Changing an antibody Fv against a TIGR02450 family Trp-rich protein

The starting design was an antibody Fv modelled against a TIGR02450 family Trp-rich protein from Gammaproteobacteria, with VH lying across the target's strands and VL against a short helix and nearby loops.

Target: MNKINPKKLLNSKWTAVTPINKEKHFIISKMQFDEEGIVVVDCCIEAVMSKRAMTINWLDLKDESHWLQGWK

Starting design: VH: QVQLVQSGAEVKKPGASVKVSCKAFGYDSDSSSTHWVRQAPGQGLEWVGWIYGFFNSENYAQKFQGRVTMTRDTSISTAYMELSRLRSDDTAVYYCARYIGSHSYKMIWGQGTMVTVSS VL: DIQMTQSPSSVSASVGDRVTIACRASESIEGFLNWYQQRPGKAPQLLIYAAKRLDSGVPSRFSGSGSGTDFTLTINSLQPEDFATYYCQQVDASPTTFGGGTKLEIK

Computed backbone of the complex, before any changes:
Amino acid sequence: MNKINPKKLLNSKWTAVTPINKEKHFIISKMQFDEEGIVVVDCCIEAVMSKRAMTINWLDLKDESHWLQGWK
Amino acid sequence: QVQLVQSGAEVKKPGASVKVSCKAFGYDSDSSSTHWVRQAPGQGLEWVGWIYGFFNSENYAQKFQGRVTMTRDTSISTAYMELSRLRSDDTAVYYCARYIGSHSYKMIWGQGTMVTVSS
Amino acid sequence: DIQMTQSPSSVSASVGDRVTIACRASESIEGFLNWYQQRPGKAPQLLIYAAKRLDSGVPSRFSGSGSGTDFTLTINSLQPEDFATYYCQQVDASPTTFGGGTKLEIK
Repeated sequence: MNKINPKKLLNSKWTAVTPINKEKHFIISKMQFDEEGIVVVDCCIEAVMSKRAMTINWLDLKDESHWLQGWK
Repeated sequence: QVQLVQSGAEVKKPGASVKVSCKAFGYDSDSSSTHWVRQAPGQGLEWVGWIYGFFNSENYAQKFQGRVTMTRDTSISTAYMELSRLRSDDTAVYYCARYIGSHSYKMIWGQGTMVTVSS
Repeated sequence: DIQMTQSPSSVSASVGDRVTIACRASESIEGFLNWYQQRPGKAPQLLIYAAKRLDSGVPSRFSGSGSGTDFTLTINSLQPEDFATYYCQQVDASPTTFGGGTKLEIK
């Protein structure tokens, strides 16, 4: 399990373990928190190669079977 | 406003297979994952597995490995769980559930599908 | 996997009572804990997310507390509709896991 501080996710680098459509490397391009600064209310990830951006559940990044932290 | 609607109840004999569907309404996400959770009569909640929508890949609880297959058809916003070689202790209500958007803490649930396995 | 232990497994209480239900995680899950209410024959209904946040429409008599490994759900001034089974769920790690449940029965 990847250990994640959501307050440090913006601009962090990620690698898909099993890339689809040649999209292997990603960056967290948006993070938005609630009024108290605790609960994530928006998280976007962007594929480096295609610039395709999409909303993601940030907790998905904890799963090492899908995501590696860093560009590997 | 997202709603999950599951297929109807099924009665099966031991050794058969069952395929439960879960259709999402009011939902617009290409990366959505579907979890499957079951509950035997009078028992607690048991995670069966999930299909991770972002990569269209599956992960199953160890006790179901080799007997369960989870798939989805994004063209109709529907996820499926198929359980094979049914036995009486597979009798349970099967729920699909999804986290909503980036609100990773909130999970919405389908209404449940009763699967009864009896000889 | 992260194991979730609920206690007690059941509790008998009267309308108007205050009830506390405990949930313990086998390792720290920070605040990534949900509480559900389940009535017989119904799907689980989210009550509390992020350990402390009431879901929309949940009465204020419900509250959650804790972080790390020890969490509690408190129901102040029980109402007749509160007699149900309650589950905790950790959403910190994959796979998500549930406590064994606490059945709240009318005394």

All structures and all shifts in binding were computed, and none was checked by experiment. Numbering is sequential along each chain; binder residues carry VH or VL, and unlabelled residues are the target's.

In CDR-H2, VH Phe54 and VH Phe55 covered a largely hydrophobic patch around Trp67. CDR-H3 ran between the Val39 and Trp58 segments, while VL Arg53 and VL Asp92 supplied salt bridges.

The first variant combined VH Ser57Gln, VH Ser102Asn and VH Ser104Thr. These serines had hydrogen-bonded, respectively, to His66, the backbone of Cys43 and Ile56, and Trp58. Predicted affinity was about the same, so the start remained the running best. The glutamine lay against His66, the asparagine against Thr55, and the threonine grazed Val41 and Asn57, suggesting those hydrogen bonds were replaceable.

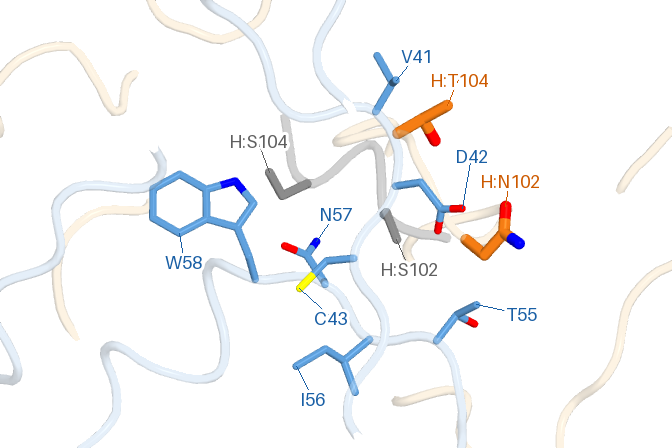
VH Ser102Asn and VH Ser104Thr near Thr55, Asn57 and Trp58, with old side chains gray, new ones orange and target residues blue. Dashes in these pictures mark polar contacts in a single prediction; the description keeps to bonds found in a majority of the models.

VH Ser102Val removed the hydroxyl bonded to Cys43 and Ile56, while VL Phe32Met replaced a ring resting on Trp58 and Leu59. The modelled interface held level, and neither change was kept. The valine only brushed the target around Asp42, and the methionine retained Trp58, so neither hydroxyl nor ring appeared essential.

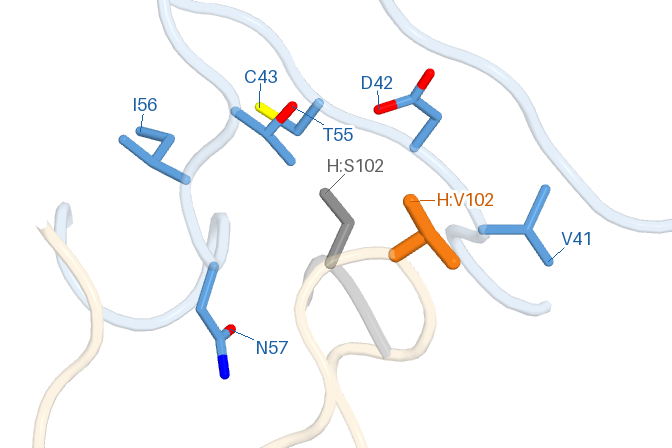
VH Ser102Val beside Asp42, Cys43 and Ile56.

Next came VH Phe54Leu and VL Arg53Lys. The phenylalanine had touched Phe26, Ile45, Met54, Ile56 and Trp67; the arginine had paired with Asp34 and Glu36. Predicted binding hardly moved, and the start stayed. Leucine held Met54 and Trp67, which apparently sufficed, and lysine preserved the salt bridges.

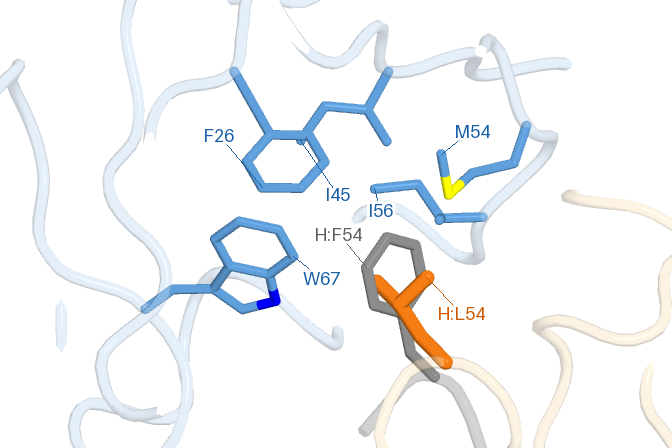
VH Phe54Leu among Phe26, Met54 and Trp67.

VH Phe55Tyr, VH His103Arg and VL Asp92Glu altered a ring against Ala16, Ile20, His66 and Trp67, a histidine on Val41, and an aspartate paired with Lys62. This variant was predicted to bind worse and was dropped. It could not be placed reliably, so contacts offered no explanation.

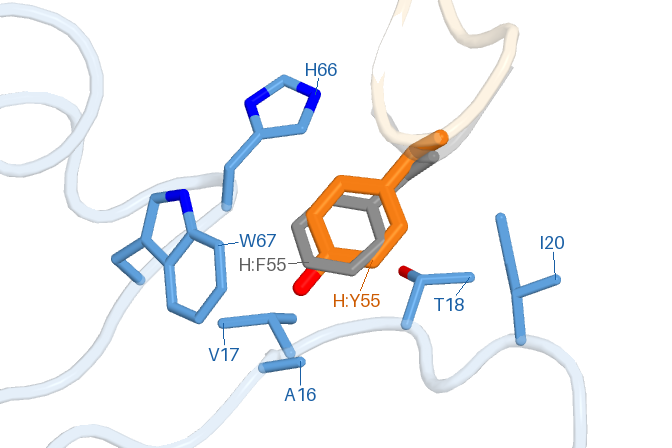
VH Phe55Tyr near Ala16, Ile20, His66 and Trp67.

VH Ser31Thr and VH Gly101Ala each added a methyl group, to a serine bonded to the Thr55 backbone and a glycine grazing Asn57. Predicted affinity was higher, making this the running best. Threonine kept the bond and reached Met54, alanine lightly met Val40 to Asp42 and Thr55, and VH His103 gained Val39. Closer packing probably helped.

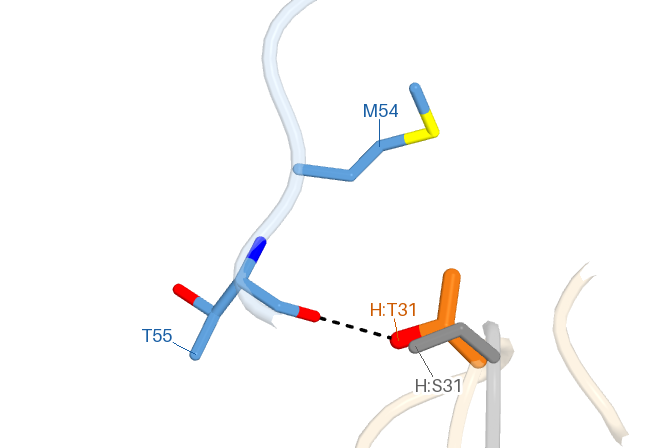
VH Ser31Thr beside Met54 and Thr55.

The next variant carried VH Tyr99Phe, VH Ser104Ile and VL Ser94Asp. The tyrosine had skimmed Asn57, VH Ser104 had hydrogen-bonded with Val40, Asn57 and Trp58, and VL Ser94 had touched Asp63. Predicted affinity was far lower, and the changes were discarded. No dependable pose emerged; crowding by isoleucine or repulsion from Asp63 could only be guesses.

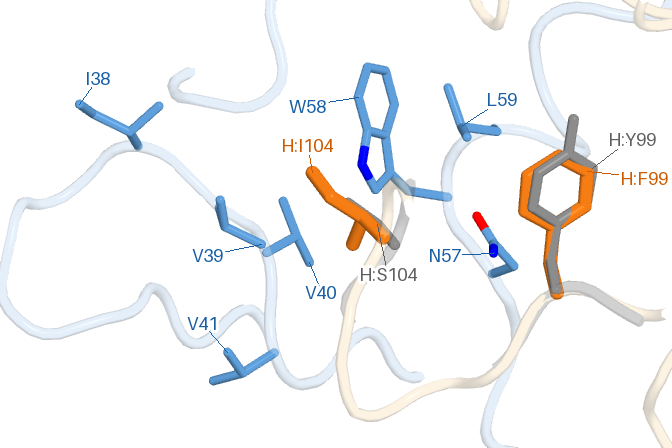
VH Ser104Ile and VH Tyr99Phe laid onto the earlier design's pose, near Val40, Asn57 and Trp58.

VH Tyr52Asn, VH Glu58Pro and VH Tyr99Ala came together. VH Tyr52 had hydrogen-bonded to Asp60 and Trp67 and leaned on His66, the glutamate had no stable partner, and VH Tyr99 just reached Asn57. The modelled interface improved, and all three were carried forward. Asparagine kept His66, proline made no lasting contact, and alanine still grazed Asn57. VH Ser29 gained Thr55, and VH Thr31 traded Met54 for Ile56, so the loops may have settled more favorably.

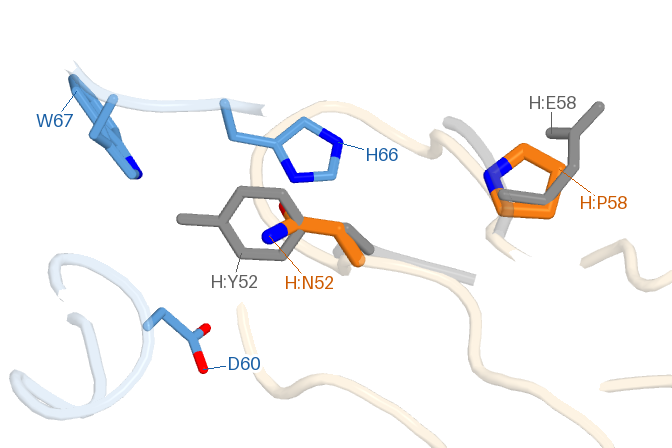
VH Tyr52Asn and VH Glu58Pro with Asp60, His66 and Trp67.

VL Arg53Lys returned alongside VL Ser94Ile. The arginine now paired with Glu36 and touched Ile38, while the serine met Asp63. With predicted affinity essentially unchanged, the running best stood. Lysine kept the Glu36 bridge, again suggesting that positive charge sufficed; isoleucine found no steady partner.

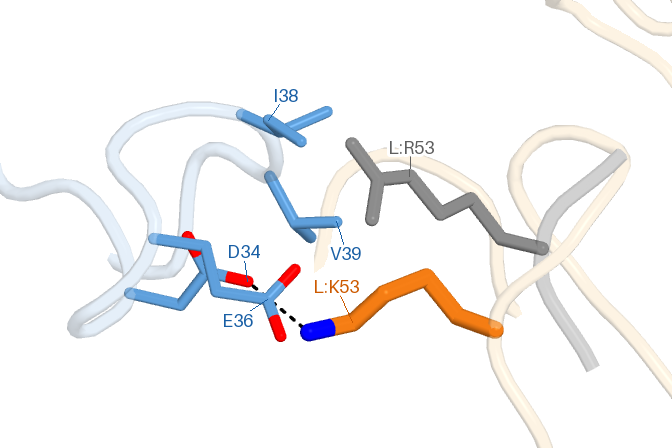
VL Arg53Lys near Asp34, Glu36 and Ile38.

VH Ile100Thr, VL Ser28Thr and VL Arg53His changed an isoleucine whose backbone bonded to Asn57, a serine grazing Lys3, and that same arginine. The variant was predicted to bind worse and was set aside. The backbone bond survived, but histidine lay on Ile38 and Val39 without a salt bridge. Lost charge was a plausible cause, although VH Ser29 also let go of Thr55.

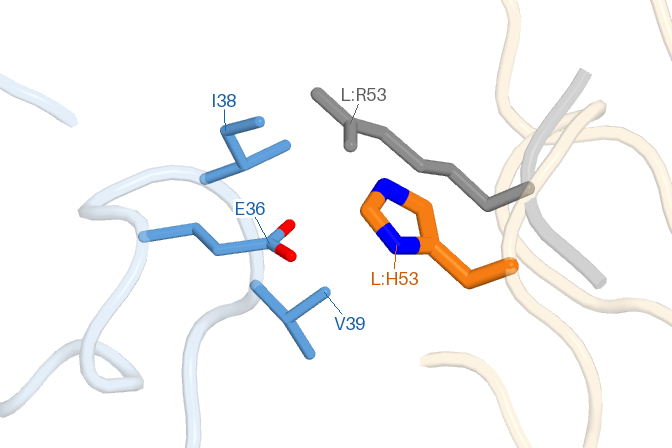
VL Arg53His beside Glu36, Ile38 and Val39.

Another variant joined VH Ser104Phe, VL Asp92Gln and VL Ser94Trp. VH Ser104 had bonded with Val40, Asn57 and Trp58, the aspartate had paired with Lys62, and VL Ser94 had touched Asp63. The modelled interface deteriorated, and nothing was kept. Phenylalanine met Val39, Trp58 and Leu59 without the serine's bonds, glutamine hydrogen-bonded to Lys62, and tryptophan rested on Asp63. Added bulk seemingly failed to repay the lost polar interactions.

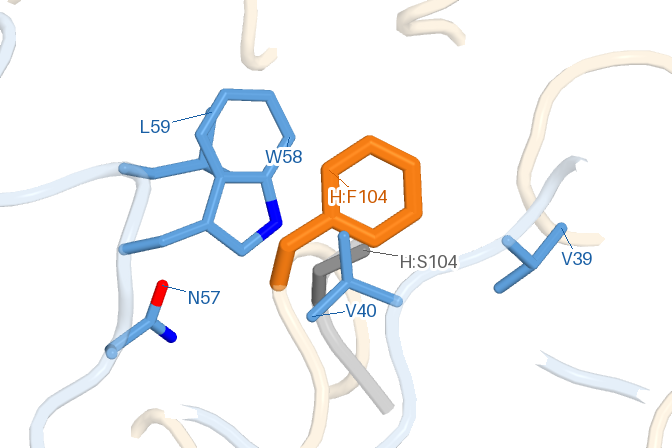
VH Ser104Phe among Val39, Trp58 and Leu59.

VH Asn52Leu, VH Asn59Arg and VH Ser104Leu replaced an asparagine on His66, another skimming Asp63, Ser65 and His66, and the serine linking Val40, Asn57 and Trp58. Predicted affinity was much lower, leaving the running best in place. VH Leu52 added Asp60 and the arginine paired with Asp63, but VH Leu104 lost the Val40 and Trp58 hydrogen bonds. VH Ser29 left Thr55, perhaps because the larger residues displaced the loops.

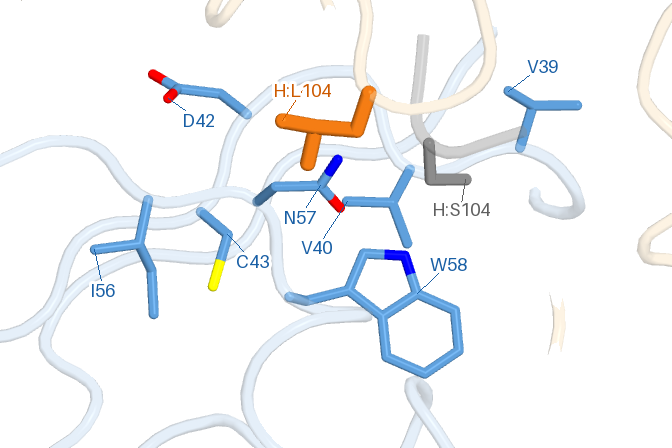
VH Ser104Leu near Val40, Asn57 and Trp58.

VH His103Pro and VL Val91Leu altered residues resting on Val39 and Leu59, respectively. This pair was predicted to bind better and became the running best. Proline met Val41, while leucine only brushed Leu59. VH Ser102 gained a bond to the Val41 backbone, VH Tyr105 reached Leu59, and VL Arg53 regained Asp34. Proline may have steadied CDR-H3, though its effect was not isolated.

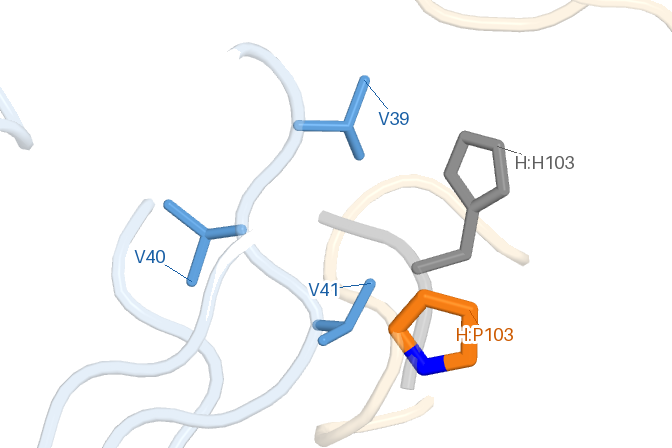
VH His103Pro beside Val39, Val40 and Val41.

VH Thr31Ile, VH Phe55Trp and VH Ser104Asn followed. Threonine had held the Thr55 backbone and Ile56, phenylalanine the patch including Ile20, and serine its Val40, Asn57 and Trp58 network. The modelled interface deteriorated sharply, and the variant was dropped. Isoleucine touched Met54 and Ile56 without the Thr55 bond, tryptophan lost Ile20, and asparagine bonded instead to the Ile56 and Trp58 backbone. Disturbed backbone pairing probably contributed.

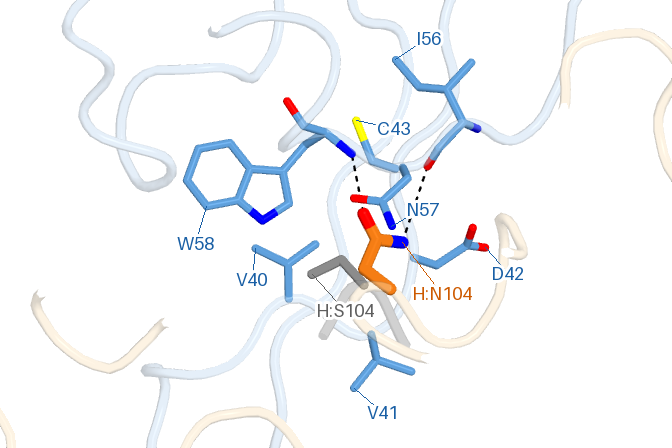
VH Ser104Asn among Val40, Ile56 and Trp58.

VH Ser29Tyr and VL Ser94Phe put rings in place of a serine bonded to the Thr55 backbone and one by now lacking a steady partner. Predicted affinity was lower, and the running best stayed. Tyrosine grazed Thr55 and Asn57, and phenylalanine reached Asp63. VH Thr31 and VH Ala101 both lost Ile56, which may explain the decline.

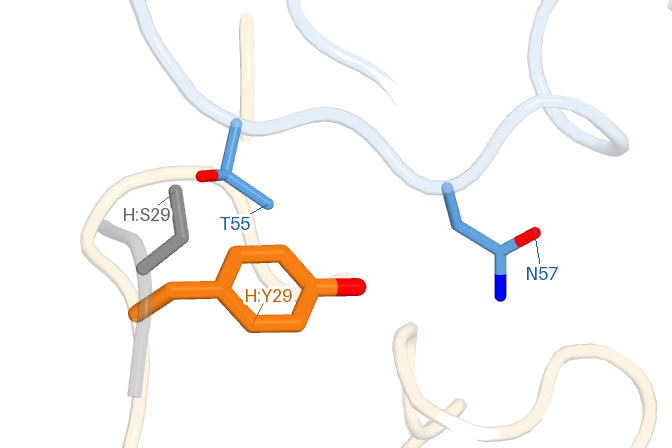
VH Ser29Tyr near Thr55 and Asn57.

VH Ser29Tyr was then combined with VH Ile100Leu and VL Phe32Leu. The serine had bonded to Thr55, the isoleucine's backbone to Asn57, and the phenylalanine had covered Trp58, Leu59 and Lys62. Predicted affinity was higher, and all three were kept. Tyrosine lay on Thr55, VH Leu100 retained the Asn57 bond, and VL Leu32 held Trp58 and Leu59. VH Ser104 shifted its backbone pairing from Val40 to Val41, VH Trp50 gained Asp60, and VL Ala50 gained Val39. The tyrosine's mixed results suggested that its companions mattered.

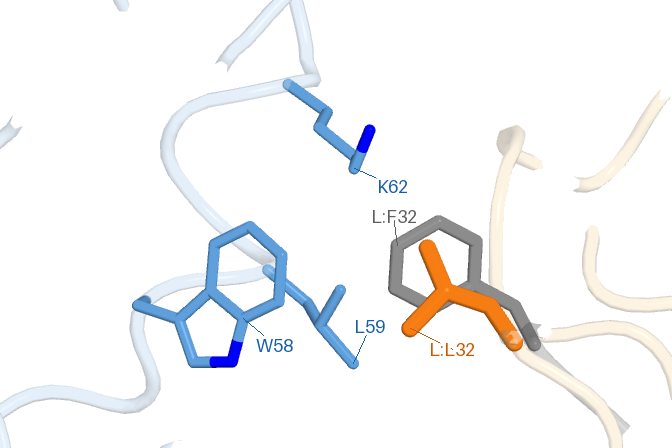
VL Phe32Leu beside Trp58, Leu59 and Lys62.

That variant was the overall best, with a confidently modelled interface, and was predicted to bind far better than the start.

Final design: VH: QVQLVQSGAEVKKPGASVKVSCKAFGYDYDTSSTHWVRQAPGQGLEWVGWINGFFNSPNYAQKFQGRVTMTRDTSISTAYMELSRLRSDDTAVYYCARALASPSYKMIWGQGTMVTVSS VL: DIQMTQSPSSVSASVGDRVTIACRASESIEGLLNWYQQRPGKAPQLLIYAAKRLDSGVPSRFSGSGSGTDFTLTINSLQPEDFATYYCQQLDASPTTFGGGTKLEIK

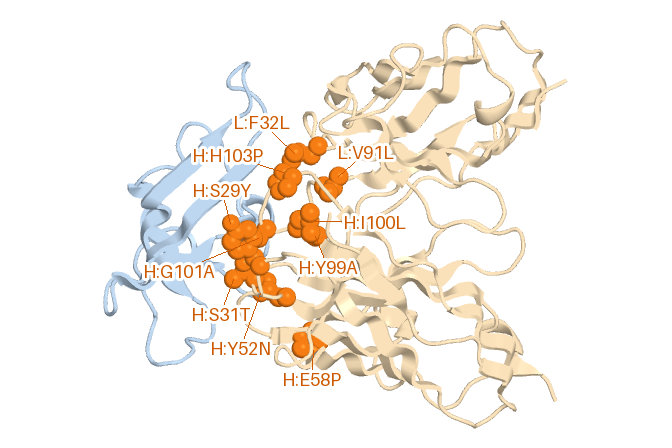
The whole final complex, target pale blue and binder pale orange, with side chains differing from the start as orange spheres.

The predictions favored hydrophobic side chains at VH 54 and VH 55 over the Trp67 patch, and at VL 32 and VL 91 against the Trp58–Leu59 helix. They favored a positive charge at VL 53 facing Asp34 and Glu36, and retained VL Asp92 opposite Lys62. The target's backbone was held by VH Thr31 at Thr55 and VH Ser104 at Val40 and Val41, with smaller residues at VH 52 and VH 99 and proline at VH 103 accompanying gains. The changes to avoid were anything larger than threonine at VH 104, loss of charge at VL 53, larger rings at VH 55, and aromatic or acidic residues at VL 94, although each was tested only alongside other changes.